# Designing a nanobody against a Lentimonas protein

The target is an unannotated protein from an unclassified Lentimonas, possibly just one domain of it. The site is mostly helical and mixes leucines and alanines with charged and polar residues.

Target sequence: MSSASTYKTTTAPHRRSTPKPKEFTPTAANIQALREALSLSKAAFAREVGVSPASINNWEKKTGTLNIHPDSLKKLKRLYESKEQ

Starting nanobody: EVQLLESGGGLVQPGGSLRLSCAASGRIDGRLNYGWFRQAPGKGREFVATITSILDSTYYGDSVKGRFTISRDNSKNTAYLQMNSLRAEDTAVYYCAAARREGDDIYDPSSYQYWGQGTQVTVSS

Predicted complex (target, then binder):
Amino acid sequence: MSSASTYKTTTAPHRRSTPKPKEFTPTAANIQALREALSLSKAAFAREVGVSPASINNWEKKTGTLNIHPDSLKKLKRLYESKEQ
Amino acid sequence: EVQLLESGGGLVQPGGSLRLSCAASGRIDGRLNYGWFRQAPGKGREFVATITSILDSTYYGDSVKGRFTISRDNSKNTAYLQMNSLRAEDTAVYYCAAARREGDDIYDPSSYQYWGQGTQVTVSS
């Protein structure tokens, strides 16, 4: 061990302090899965997101990542983060 | 399995304030949705306020908006109703209600599974 090379390990504390929650991507499938995981009807889910139930119906029929108003997306992310608790 | 006990009712003059408490006990598996309803003599049960379990969203009956505030302390399994600017029309028995799941119609008593026995609030000159 007398010839061991000098180690240089840079550890970024925030990368190793805690696992980050997975980000919520607003796709139809993810929105439906979130609503079902919370055991919320479309009416209750829409109320928590701050939209109409028709908006939930429309979102769940679309493809790809949805273009959702920032206020509603913030509430979706809060709902997603609450599920991890 | 869940029991609710209201406290903080009483006699108060118009313009006064009261704070009601609702302590939940028994099998509390996670966070509850809490509601307050009231019933005046000879009338049906009227929605007052609710706080949802997931996001702590609050909703109020039209007659109490701006005067009443619902809140909760999850560490004590307790909900509160702060009642300010009280009026004679606020005289009623106030009931705490709770549900494990947020109902479709949070204003309807049928959305709540657990009920307290009520506390009297009397607003009189």

Numbering runs sequentially along each chain, without an antibody scheme. All structures and binding changes here are computed predictions, not observations. Every mutation is in the binder, and each mutant is compared with the reference, the best design so far.

## I54L, G103R, Q113D

Problem: In CDR2, Ile54 rests against target Leu38, Leu40 and Leu79. In CDR3, Gly103 hydrogen-bonds through its backbone to target Arg47, while Gln113 has no lasting contact. What do these mutations do?

Solution: They bring a predicted gain, and the mutant becomes the reference. Leu54 and Arg103 keep the same partners and Asp113 stays clear, so the contacts neither explain the gain nor single out a mutation.

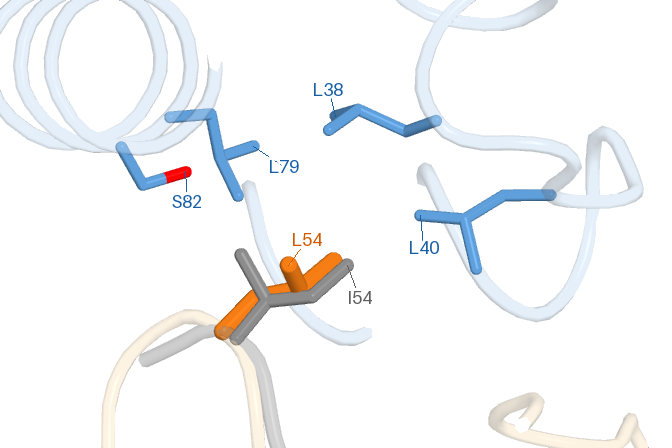
I54L beside target Leu38, Leu40 and Leu79, with the old side chain gray, the new orange and target residues blue. Each close-up shows one of several predicted models, with close polar atoms joined by dashes; the text follows the consensus of the predictions, so the two can differ.

## L54I, E102A, P109E

Problem: Leu54 meets the target's leucines, Glu102 forms a salt bridge with target Arg47 and touches Ala44 and Glu48, and Pro109 has no steady partner. How does this mutant fare?

Solution: The predicted loss is large. Ala102 only grazes the target, Ile54 trades Leu40 for Glu48, and binder Leu55 loses its backbone hydrogen bond to target Arg78. The missing salt bridge is a plausible cause, though not isolated.

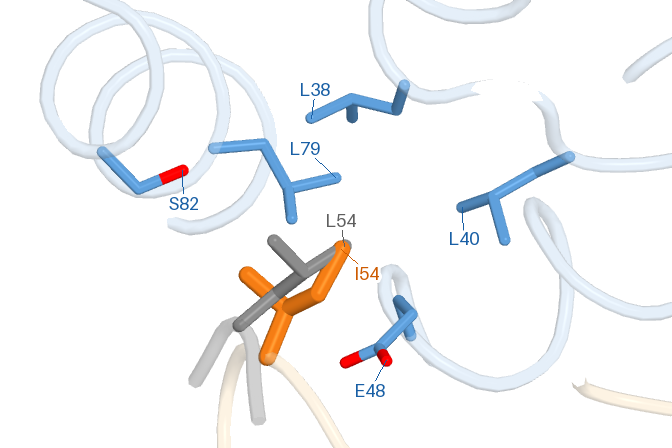
L54I with target Leu38, Leu40, Glu48 and Leu79.

## L55F

Problem: Leu55 lies against target Glu48, Arg78 and Leu79, with that backbone bond to Arg78. What does an aromatic ring do here?

Solution: It causes a large predicted loss. Phe55 also reaches target Lys75, but the backbone bond disappears and binder Leu54 leaves target Leu40. The ring probably displaces the loop.

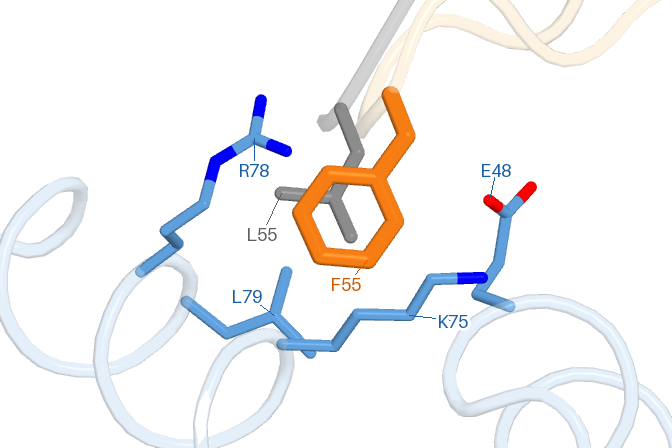
L55F among target Glu48, Lys75, Arg78 and Leu79.

## L54R, S57Y, Y59F

Problem: Leu54 covers target leucines, Ser57 hydrogen-bonds to target Glu48, and Tyr59 leans on target Arg47. What follows from changing all three?

Solution: A large predicted loss follows, with no reliable placement of the binder. A charge among leucines, or a bulky ring replacing serine, could be responsible.

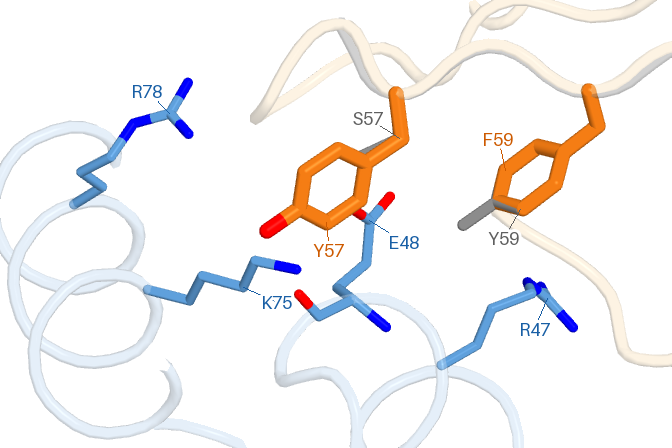
S57Y and Y59F overlaid on the reference pose, near target Arg47 and Glu48.

## L54I, Y59V, R103S

Problem: Leu54 sits in the leucine patch, while Tyr59's side chain and Arg103's backbone meet target Arg47. How do these replacements compare?

Solution: The mutant suffers a large predicted loss. Val59 and Ser103 still reach Arg47, but Ile54 leaves target Leu38 and Leu40. The backbone at binder positions 54 and 55 now bonds to target Glu48, and the bond to Arg78 is gone, suggesting a less favorable seating of CDR2.

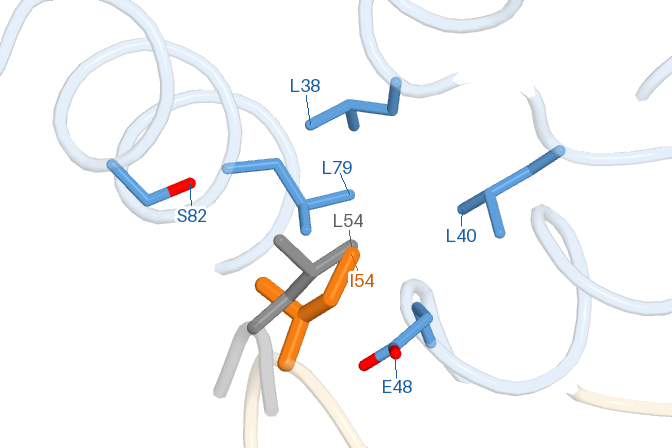
L54I near target Leu38, Leu40, Glu48 and Leu79.

## T52L

Problem: Thr52, in CDR2, touches target Glu48 and hydrogen-bonds to it. What happens with a nonpolar side chain?

Solution: The result is a predicted gain, and this mutant is the new reference. Leu52 merely brushes target Arg47 and Glu48, and binder Ser57 also loses its bond to Glu48. Meanwhile Leu54 shifts from target Leu40 to Glu48, Leu55 reaches target Lys75, and Glu102 picks up Leu40. Leucine may help indirectly, by settling the loops.

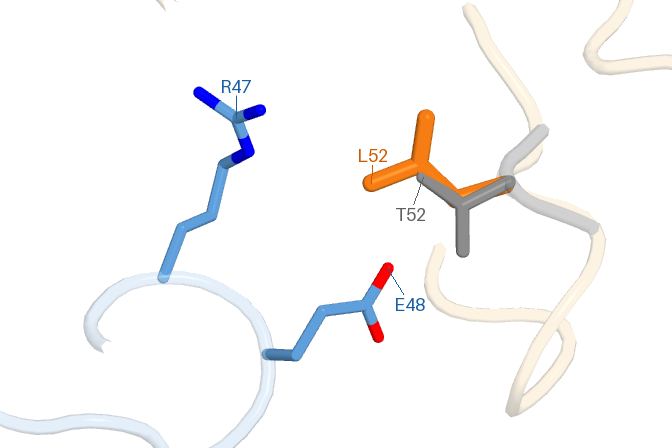
T52L beside target Arg47 and Glu48.

## E102V

Problem: Glu102 contacts target Leu40, Ala44, Arg47 and Glu48, pairing with the arginine but sitting near the glutamate's like charge. How does valine compare?

Solution: Valine gives a large predicted loss and an uncertain pose. Glutamate's reach and salt bridge apparently outweigh any repulsion.

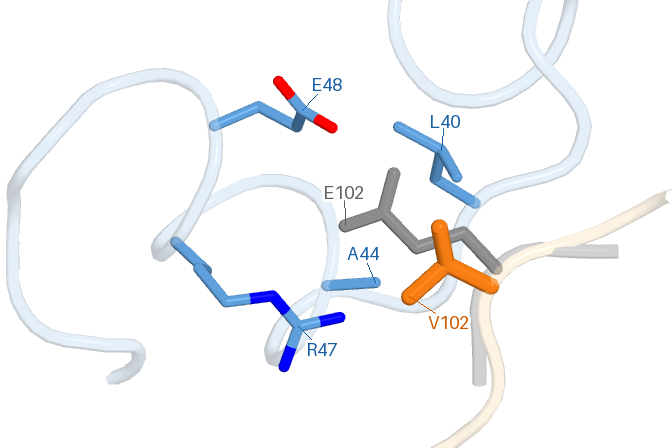
E102V overlaid on the reference pose, with target Leu40, Ala44, Arg47 and Glu48.

## L52E

Problem: Leu52 lightly touches target Arg47 and Glu48. What does a negative charge do between them?

Solution: It produces a large predicted loss, leaving no trustworthy pose. Repulsion from Glu48 may outweigh attraction to Arg47.

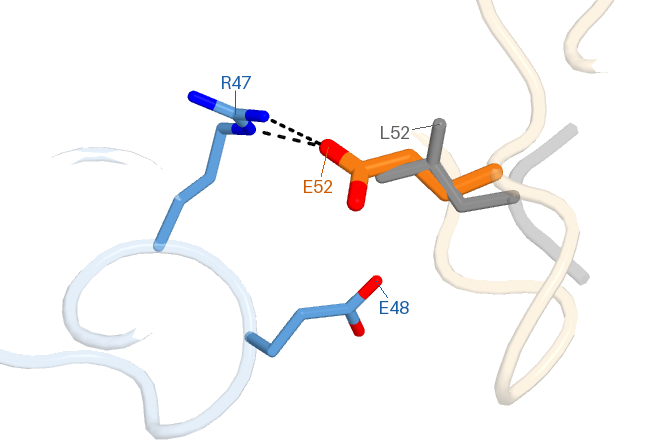
L52E next to target Arg47 and Glu48.

## L54I, E102V, I106L

Problem: Leu54 touches target Leu38, Glu48 and Leu79, while Glu102 and Ile106 both engage target Arg47. What is this combination's effect?

Solution: The predicted loss is large and the binder's position unresolved. E102V does this alone, so little can be learned about the other mutations.

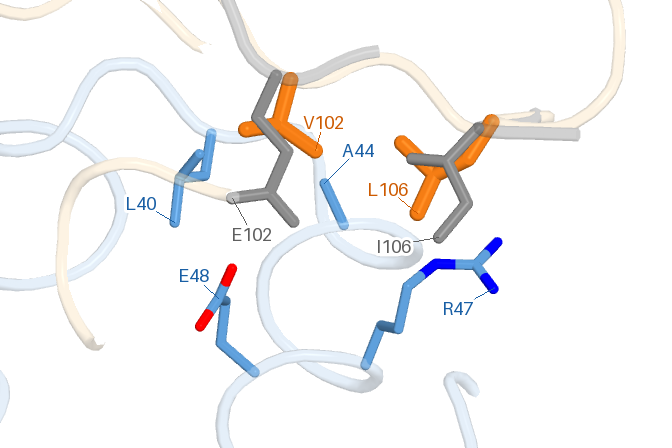
E102V and I106L with target Leu40, Ala44, Arg47 and Glu48.

## L52S

Problem: Leu52 skims target Arg47 and Glu48. How does a small hydroxyl side chain perform instead?

Solution: Serine yields a large predicted loss. Ser52 and Ser57 both hydrogen-bond to Glu48, yet binder Glu102 lies less snugly against Arg47 and Glu48, and Asp104 leaves target Ala43. The new bonds seem to come at CDR3's expense.

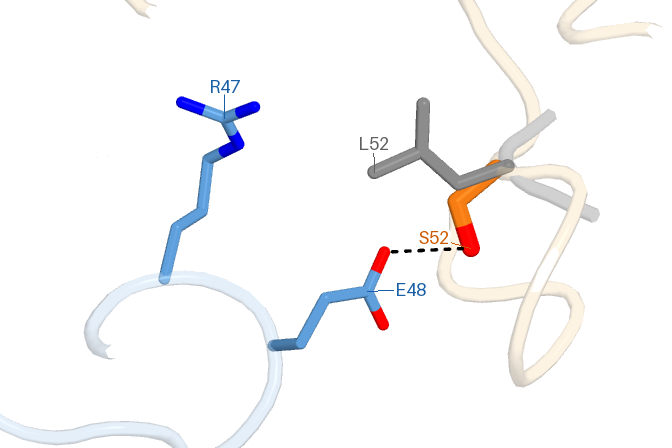
L52S beside target Arg47 and Glu48.

## I106Q

Problem: Ile106, in CDR3, rests against target Arg47. What does a polar amide change?

Solution: A large predicted loss results, without a dependable pose. Arginine's side chain has a hydrocarbon stem, which isoleucine probably covers better.

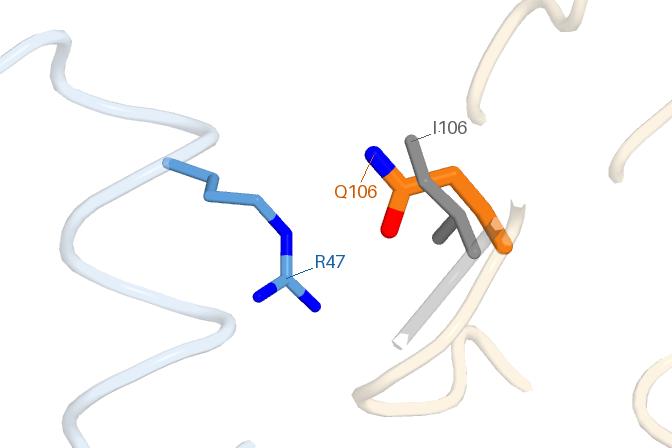
I106Q near target Arg47.

## L52N, L55M, S57Y

Problem: Leu52 and Ser57 lie at the edge of target Glu48, and Leu55 contacts target Lys75, Arg78 and Leu79. How does this altered CDR2 fare?

Solution: It shows a large predicted loss and cannot be placed with confidence. Asn52 fits the pattern of polar residues faring poorly there, but the other mutations may contribute.

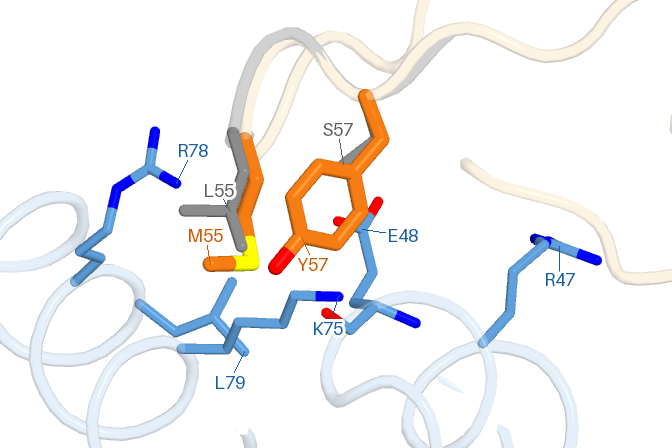
L55M and S57Y overlaid on the reference pose, with target Glu48, Lys75, Arg78 and Leu79.

## Y59L

Problem: Tyr59 lies against target Arg47. What happens when leucine replaces the ring?

Solution: There is a predicted loss, milder than the preceding ones. Leu59 hardly reaches Arg47, suggesting that tyrosine's length and flat face are useful.

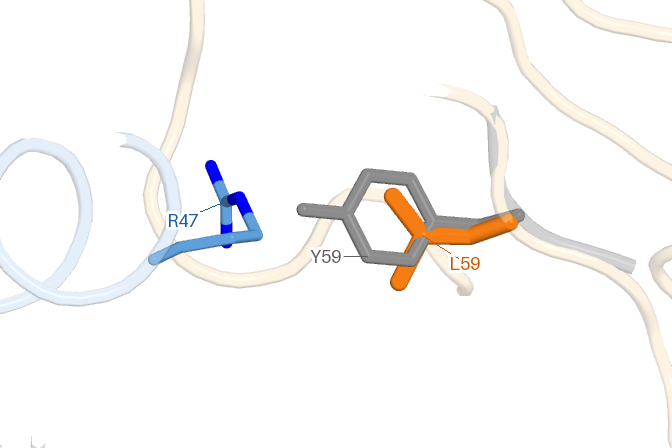
Y59L beside target Arg47.

## L55I, Y59F, D104Y

Problem: Leu55 holds target Arg78 and its neighbors, and Tyr59 flanks target Arg47. Asp104 hydrogen-bonds to target Ser41, touches Ala43 and bonds through its backbone to Arg47. What do these substitutions do?

Solution: Together they give a large predicted loss and no credible pose. Tyrosine may be too bulky for Asp104's place, although the blame cannot be divided.

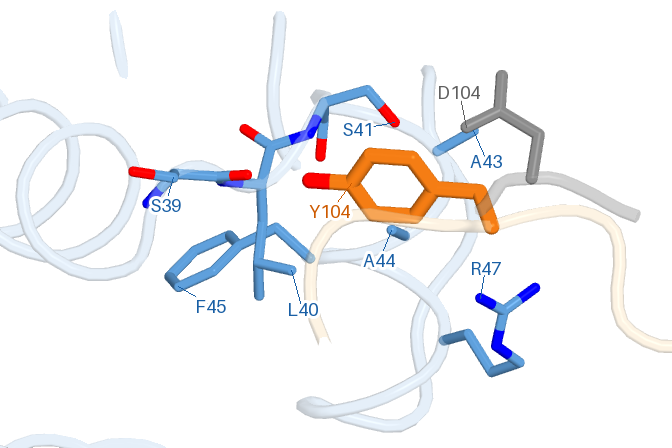
D104Y overlaid on the reference pose, near target Ser41, Ala43 and Arg47.

## L55A, Y59R, I106L

Problem: Leu55 spans target Lys75, Arg78 and Leu79, while Tyr59 and Ile106 border target Arg47. What is the outcome?

Solution: The pose becomes uncertain, with a large predicted loss. Alanine offers less nonpolar surface, and Arg59 would face a like charge; either could matter.

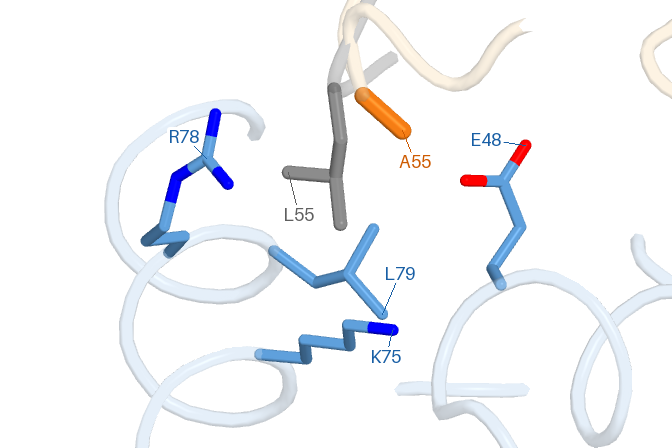
L55A overlaid on the reference pose, with target Lys75, Arg78 and Leu79.

## L52T, R103G, D108S

Problem: Leu52 grazes target Arg47 and Glu48, Arg103's backbone bonds to Arg47, and Asp108 has no steady contact. What does restoring two starting residues alongside D108S do?

Solution: It leads to a large predicted loss. Gly103 keeps the backbone bond, while Thr52 and Ser57 bond to Glu48 again and the contacts gained with T52L vanish. Undoing T52L probably explains part of the loss; the other mutations remain unseparated.

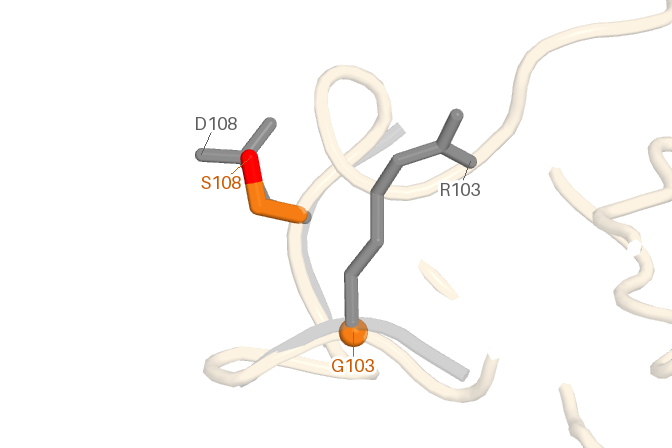
R103G and D108S, with no target residue close enough to draw.

## L55N, E102R, I106L

Problem: Leu55 sits against target Lys75, Arg78 and Leu79, Glu102 pairs with target Arg47, and Ile106 adjoins that arginine. How does this mutant compare?

Solution: Here the predicted loss is large, and no reliable pose emerges. Arg102 would turn attraction to Arg47 into repulsion, and Asn55 removes nonpolar surface, but neither is tested alone.

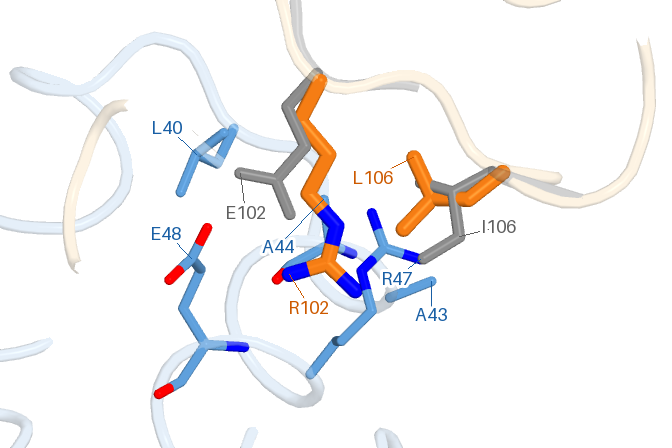
E102R and I106L overlaid on the reference pose, near target Ala44, Arg47 and Glu48.

## The resulting design

The best design overall carries T52L, I54L, G103R and Q113D. It shows a large predicted gain over the start, with a confidently modelled interface.

Final nanobody: EVQLLESGGGLVQPGGSLRLSCAASGRIDGRLNYGWFRQAPGKGREFVATILSLLDSTYYGDSVKGRFTISRDNSKNTAYLQMNSLRAEDTAVYYCAAARRERDDIYDPSSYDYWGQGTQVTVSS

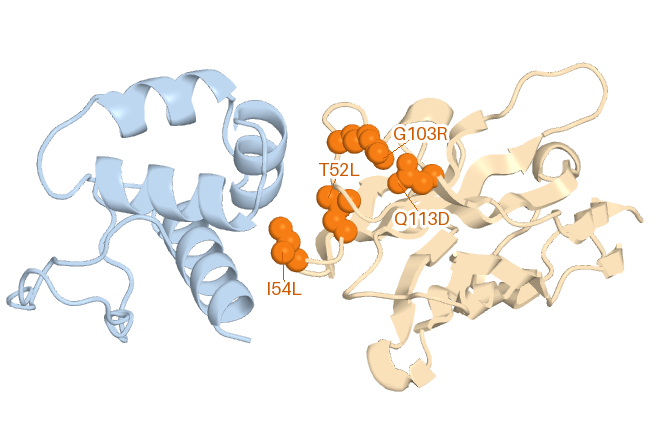
The final complex, with the target pale blue, the binder pale orange and side chains that differ from the start as orange spheres.

## What this target wants

The predictions favor surrounding target Arg47 with a salt bridge from binder Glu102, a ring at position 59, isoleucine at 106 and backbone hydrogen bonds from 103 and 104. The small, polar Asp104 also engages target Ser41, though it is never changed alone.

In CDR2, they favor leucines: Leu54 against target Leu38 and Leu79, Leu55 along target Lys75, Arg78 and Leu79, and Leu52 despite its slight direct contact.

They argue against removing the acid at 102, placing phenylalanine at 55, or putting polar side chains at 52 or 106. Extra hydrogen bonds to target Glu48 do not, in these models, make a better binder.